The target is a DUF192 domain-containing protein.

Target sequence: MLLAASVGCTNPQTIAPTPTDTSPGSDNPALSSPPHNSLELEADDTPTEPDDTASNATTNLGQQLPITAKTTLGGKEIFLEVAATPAQQALGLMYRDALPDDRGMVFPMNPPRPVRFWMMNVPVALDMVFVYQGQIQYIAAEVPPCIADPCPTYGPDNQLIDHVIELRAGRAAELGLQVGDAVEILPID

Starting minibinder: GLFDFDYFAEVEVDGQPVLVGVREDDVMLLDPNGVPVSKELVEKLMEKYKDNPKVQEVLRKALEILQ

In silico complex, binder last:
């Protein structure tokens, strides 16, 4: 699963270290996470403020998607921004502040397929929950920001995935999520 | 987010790192403000990065699609 997944691309940046897994998850925590010795150079920008029109370019970074889905994880209701288009899925949580405890972003895969996720330009750590047919297949927990090229990728090998849910780092453990747990993602209006 | 590019390069736009991604017949600009990719922007970046062959290759592929 390595850096080879980004084959043929040019990088103007420095050489990246190898990926490692440091998640405290229950099933596959240590296999695919990068190291946690990040520099913490620019963890995040200022919070978004609706009445700060004078500096909107720096306070409104990243995409904000409609919250049109929800799920119950570990007995808690989680409201989900839905990244439906290829561009929305590629941008994901790039440039975004940490998600609140009751929020996430869901990435539907239509059709289901093996997928790789990464942390390019994501300033905060995340938990990534990979789902197929209503069951958690893999959890990449406490995945750190990518600090050097090439960015590691995360996900189970050769496994069909129909949804990925990204949560604040540490949230999967707080919710007690494990591989095999049931997940139902429901629309809301 | 999802990693699904055949070619990609990180460039600087207005002091921010921005990803130009190319997949088949699609070009994506992944920037903090959601600015759409355009032929004009790619051409400006090609001039700015004229001394970087790896970035030039990605931008050239992007320009072919945008034309």
């Amino acid at each position: 699963m390595l850096l080879a997944a980004s084959v043929g691309c040019t990088n103007p940046q420095t050489i990246a270290p190898t990926p490692t897994d440091t998640s405290p998850g229950s099933d596959n925590p240590a296999l695919s996470s990068p190291p946690h010795n990040s520099l913490e150079l620019e963890a995040d920008d200022t919070p978004t403020e609706p009445d700060d029109t004078a500096s909107n370019a720096t306070t409104n970074l990243g995409q904000q998607l409609p919250i049109t889905a929800k799920t119950t994880l570990g007995g808690k209701e989680i409201f989900l921004e839905v990244a439906a288009t290829p561009a929305q899925q590629a941008l994901g949580l790039m440039y975004r502040d940490a998600l609140p405890d009751d929020r996430g972003m869901v990435f539907p895969m239509n059709p289901p397929r093996p997928v790789r996720f990464w942390m390019m330009n994501v300033p905060v750590a995340l938990d990534m929950v990979f789902v197929y047919q209503g069951q958690i297949q893999y959890i990449a927990a406490e995945v750190p920001p990518c600090i050097a090229d090439p960015c590691p990728t995360y996900g189970p090998d050769n496994q069909l995935i129909d949804h990925v849910i990204e949560l604040r780092a540490g949230r999967a453990a707080e919710l007690g999520l494990q591989v095999g747990d049931a997940v139902e993602i429901l629309p809301i209006d | 987010g999802l990693f699904d590019f055949d070619y990609f390069a990180e460039v600087e736009v207005d002091g921010q790192p921005v990803l130009v991604g190319v997949r088949e017949d699609d070009v994506m600009l992944l920037d903090p403000n959601g600015v759409p990719v355009s032929k004009e922007l790619v051409e400006k970046l090609m001039e700015k990065y004229k001394d970087n062959p790896k970035v030039q290759e990605v931008l050239r592929k992007a320009l072919e699609i945008l034309q």

All structures and effects on binding are computed predictions, untested by experiment.

## Step 1: D26E and L30V

The D26E/L30V variant is set against the starting design, and its predicted binding is superior. Binder V30 keeps the leucine's nonpolar contacts with target A90, L91 and M94. The pose shifts, adding contacts with target A87 and L91 while giving up hydrogen bonds to Y95 and packing against M120. Binder position 26 makes no lasting contact either way, so the shorter side chain at 30 is the likelier cause, though neither substitution is isolated. This variant becomes the current lead.

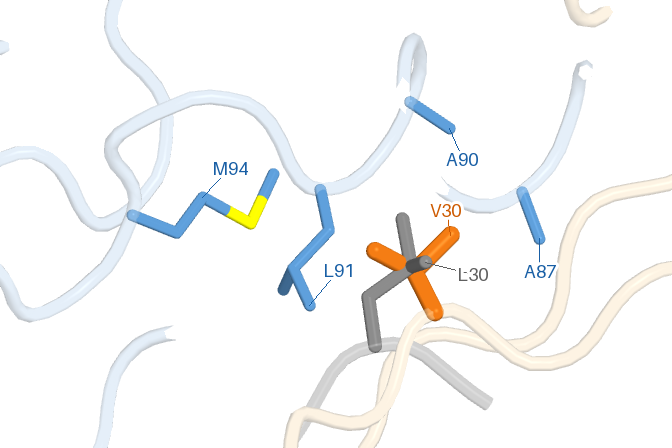
L30V beside target A87, A90, L91 and M94, with the old side chain gray, the new one orange and target residues blue. In every panel, a dashed line is a polar contact in that particular model; the text goes by what most predictions agree on, which may be fewer bonds.

## Step 2: L2F and L41V

The L2F/L41V variant is expected to bind far more weakly than the current lead, which stays. In the lead, binder L2 lies against target Q89, V115 and F117, while binder L41 sits in a helix with no stable target contact. The variant cannot be placed reliably. Phenylalanine may be too bulky, or valine may destabilize the helix.

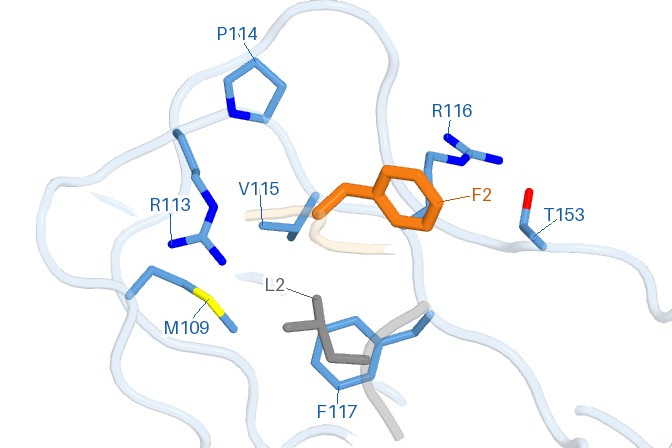
L2F laid onto the lead's pose, near target M109, V115 and F117.

## Step 3: E10I and L41Y

After E10I and L41Y, the binder is predicted to bind much more loosely, and both are dropped. Binder E10 hydrogen-bonds to target N121; isoleucine cannot, and rests against target M120 instead. The binder shifts, gaining hydrogen bonds to target Y95 and G62 but losing contacts with A87 and L91. The missing bond to N121 may matter, as may an effect of Y41 on the binder's fold.

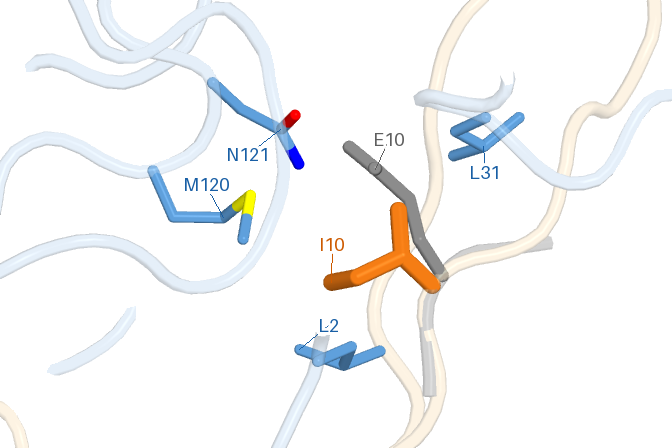
E10I near target M120 and N121, with the old binder laid onto the new pose.

## Step 4: L2I and P32I

L2I/P32I versus the current lead: weaker predicted binding, so the lead stands. Binder I2 keeps the leucine's contacts and also reaches target A90 and M109. Binder I32 still meets target L91 and Y95 but loses L61 and G62. Proline may hold its loop in a useful shape, and the wider reach at position 2 brings no net gain.

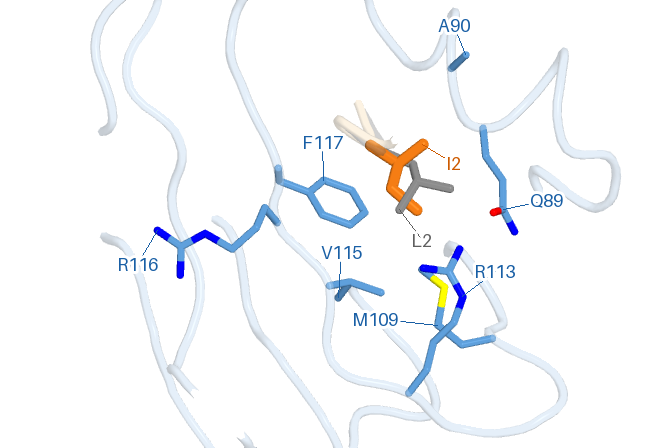
L2I among target Q89, A90, M109, V115 and F117, with the old binder laid onto the new pose.

## Step 5: G1V and D31L

Set against the current lead, the G1V/D31L variant is far inferior in computed binding and is discarded. The backbone of binder G1 hydrogen-bonds to target W118 and E166, and binder D31 only grazes target L91. The variant has no trustworthy pose to compare. Valine could crowd the binder's N-terminus, or leucine could suit the loop at 31 poorly.

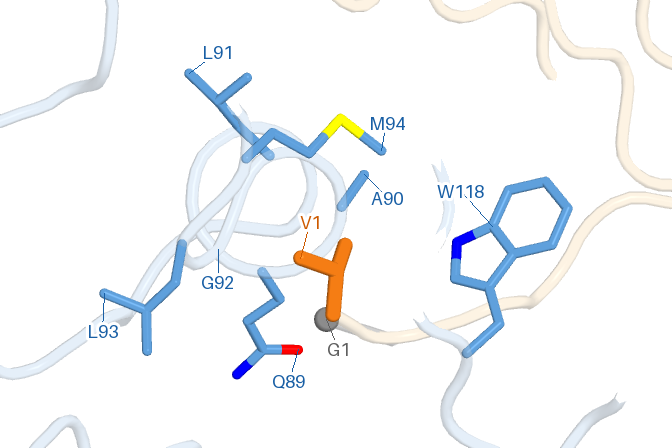
G1V laid onto the lead's pose, near target Q89, G92, M94 and W118.

## Step 6: F8K and D31I

The F8K/D31I variant is expected to show far weaker binding than the current lead and is not kept. Binder F8 lies against target W118, and lysine replaces that aromatic surface with a flexible, charged chain. Position 31 again becomes hydrophobic. Either could be responsible, since the modeled placement is too uncertain to read.

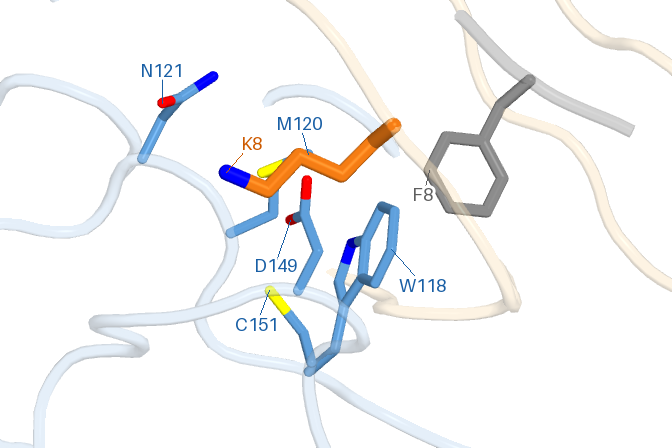
F8K laid onto the lead's pose, near target W118, M120 and D149.

## Step 7: L2D and L19F

After L2D and L19F, modeled binding is much looser, and the lead is unchanged. Binder D2 gains a salt bridge to target R113 but loses V115. Binder position 19 leaves target W118 for M94 and M120 as the pose moves. The salt bridge apparently cannot make up for putting a charge in a largely nonpolar site, losing a W118 contact, or both.

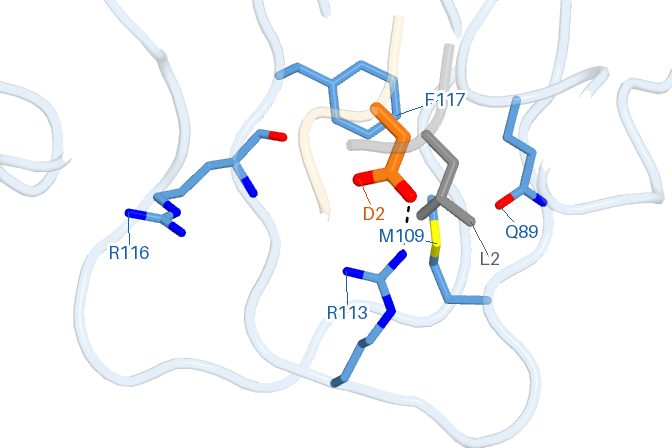
L2D near target Q89, R113 and F117, with the old binder laid onto the new pose.

## Step 8: F8D and V30F

F8D/V30F versus the current lead: far weaker in the prediction, and neither is retained. No dependable pose emerges. Aspartate removes an aromatic partner of target W118, while phenylalanine brings a large ring to where binder V30 meets target A90, L91 and M94. Both are plausible liabilities.

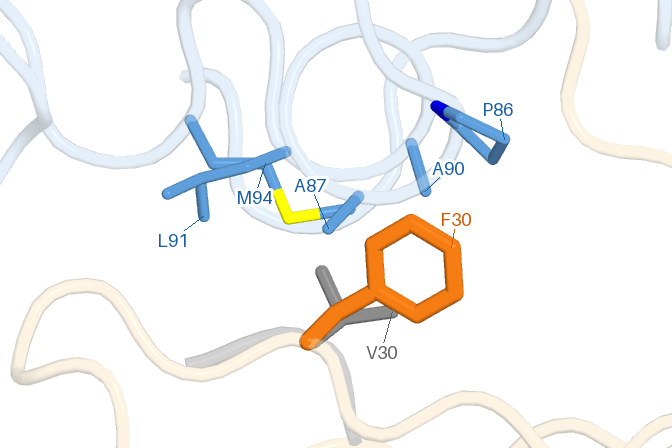
V30F laid onto the lead's pose, near target A90, L91 and M94.

## Step 9: V30L and K44E

Compared with the current lead, the V30L/K44E variant has inferior predicted binding and is set aside. Restoring leucine recovers its backbone hydrogen bond to target Y95, and binder L19 again touches target M120. However, binder E10 loses target N121 and binder P32 loses target L91. Together with step 1, this suggests that valine seats the binder better, although the charge reversal at 44, outside the interface, could contribute.

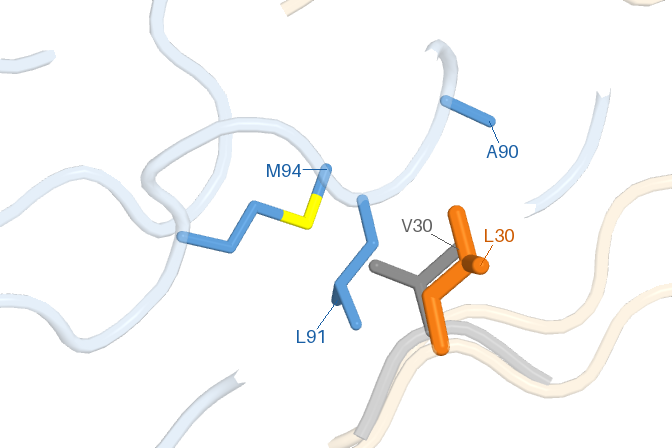
V30L beside target A90, L91 and M94, with the old binder laid onto the new pose.

## Step 10: L2K and V35L

The L2K/V35L variant is expected to bind more weakly than the current lead, which remains in place. Binder K2 adds a hydrogen bond to target Q89 and touches M109, but loses V115 and brings its positive charge near R113. Binder position 35 has no persistent contact in either form. Repulsion and poorer nonpolar fit at position 2 are a reasonable explanation.

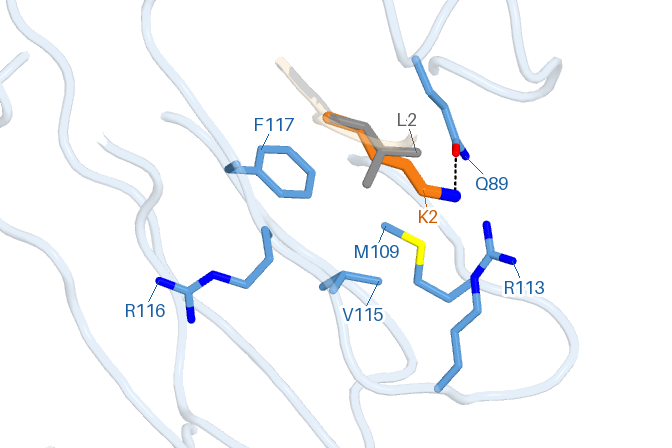
L2K among target Q89, M109, R113, V115 and F117.

## Step 11: M28I and D31S

After M28I and D31S, the binder is predicted to bind tighter, and this variant becomes the current lead. Binder I28 meets target P86 and A87 as methionine does, and S31, like aspartate, only brushes target L91. Binder P32 loses its contact with target L91 as the pose adjusts. The contacts do not explain the gain; isoleucine may steady its strand, or serine may suit the loop.

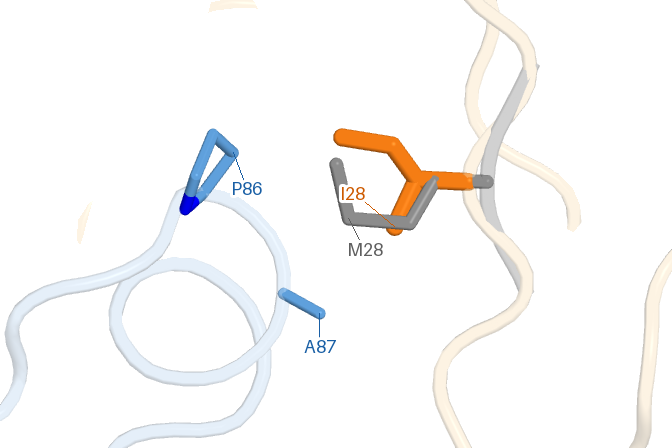
M28I beside target P86 and A87, with the old binder laid onto the new pose.

## Step 12: F8Y and N33K

F8Y/N33K versus the current lead: stronger predicted binding, and both are carried forward. Binder Y8 keeps an aromatic ring against target W118, with no new hydrogen bond evident for its hydroxyl. Binder position 33 makes no stable contact before or after. The pose shifts, but the contacts leave the source of the improvement open.

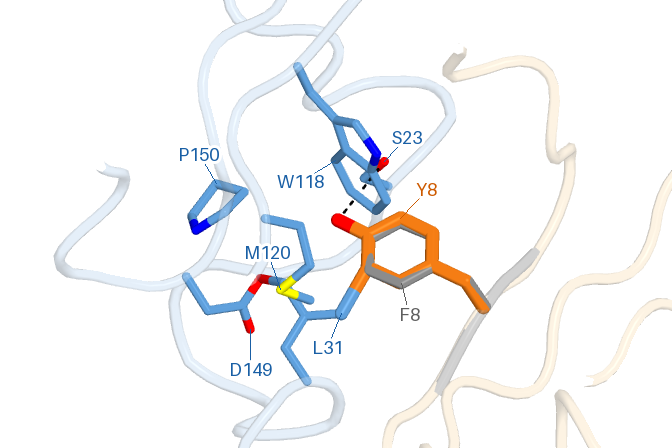
F8Y near target W118, M120, D149 and P150, with the old binder laid onto the new pose.

## Step 13: P17R and V30F

Set against the current lead, the P17R/V30F variant is far inferior in modeled binding and is dropped. Binder R17 loses the proline's packing against target Y95. Binder F30 still touches target A90, L91 and M94, but the binder moves: its L19 gains target M120, while its E10 loses target N121. The same exchange occurs in step 9, suggesting that bulk at 30 displaces the binder, though P17R may share the blame.

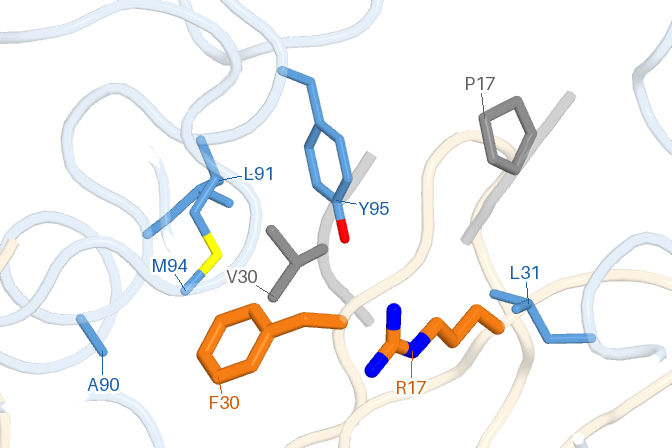
V30F and P17R with target A90, L91, M94 and Y95.

## Step 14: F3L and L41A

The F3L/L41A variant is expected to show far weaker binding, so the current lead holds. Binder L3 keeps the backbone hydrogen bond to target R116 and the contact with W118, but lacks the ring's packing against R116 and T153. Binder F5 also slips from target W118 to A90. Lost aromatic packing probably matters, and alanine at 41 may weaken the binder's fold.

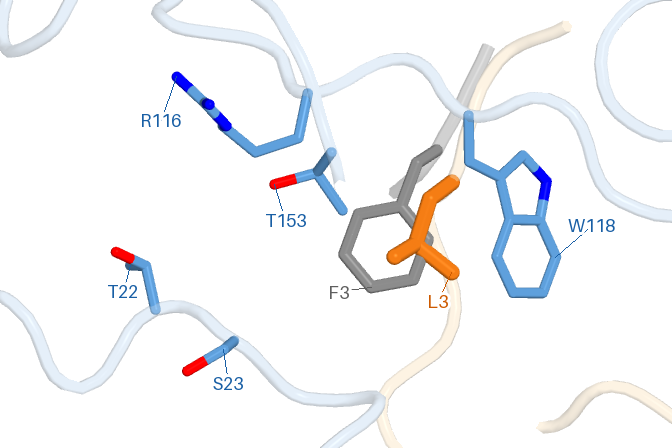
F3L beside target R116, W118 and T153.

## Step 15: E40K and Y49F

After E40K and Y49F, the binder is predicted to bind much more loosely, and neither is adopted. Both positions lie in a binder helix and make no sustained target contact in either design. The contacts offer no explanation; reversing a charge or removing a hydroxyl may disturb the binder internally and cause the accompanying shift in pose.

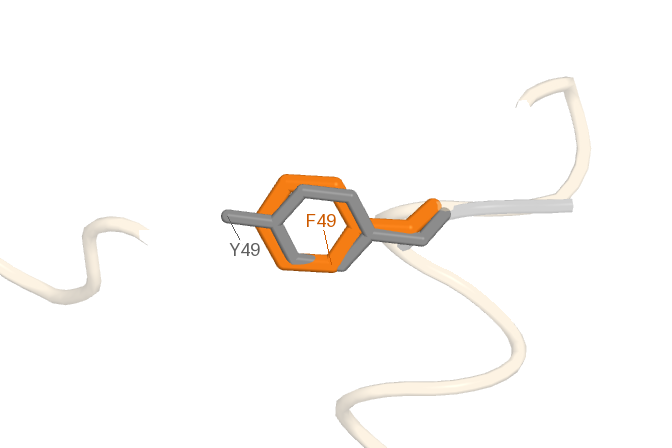
Y49F with the old binder laid onto the new pose and no target residue close enough to draw.

## The final design and what the target favors

The best design comes from step 12 and carries F8Y, D26E, M28I, L30V, D31S and N33K. Its predicted binding is far better than that of the start, and its interface is modeled with confidence.

Final sequence: GLFDFDYYAEVEVDGQPVLVGVREDEVILVSPKGVPVSKELVEKLMEKYKDNPKVQEVLRKALEILQ

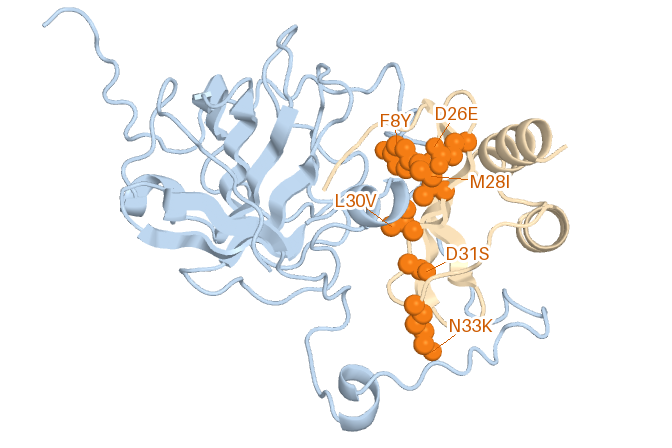
The whole final complex, with the target pale blue, the binder pale orange and side chains that differ from the start as orange spheres.

The predictions favor a binder that surrounds target W118, here with F3, F5, Y8 and L19, and anchors its first three residues through backbone hydrogen bonds to target W118, E166, Q89 and R116. The preferred binder residues are glycine at 1, leucine at 2 against target M109, V115 and F117, and aromatic rings at 3 and 8.

Along target A87, A90, L91 and M94, the models favor compact, branched nonpolar side chains, as in binder I28 and V30, followed by a small polar residue at 31. Binder P17 and P32 rest against target Y95, and binder E10 supplies a hydrogen bond to target N121.

On the binder, the predictions argue against charge at 2 or 8, a large ring at 2, 19 or 30, bulky hydrophobic residues at 31, and replacing either contacting proline. The helix also deserves care, since every variant that alters L41, or E40 with Y49, fares far worse. All substitutions come in pairs, so each single-position preference remains an inference.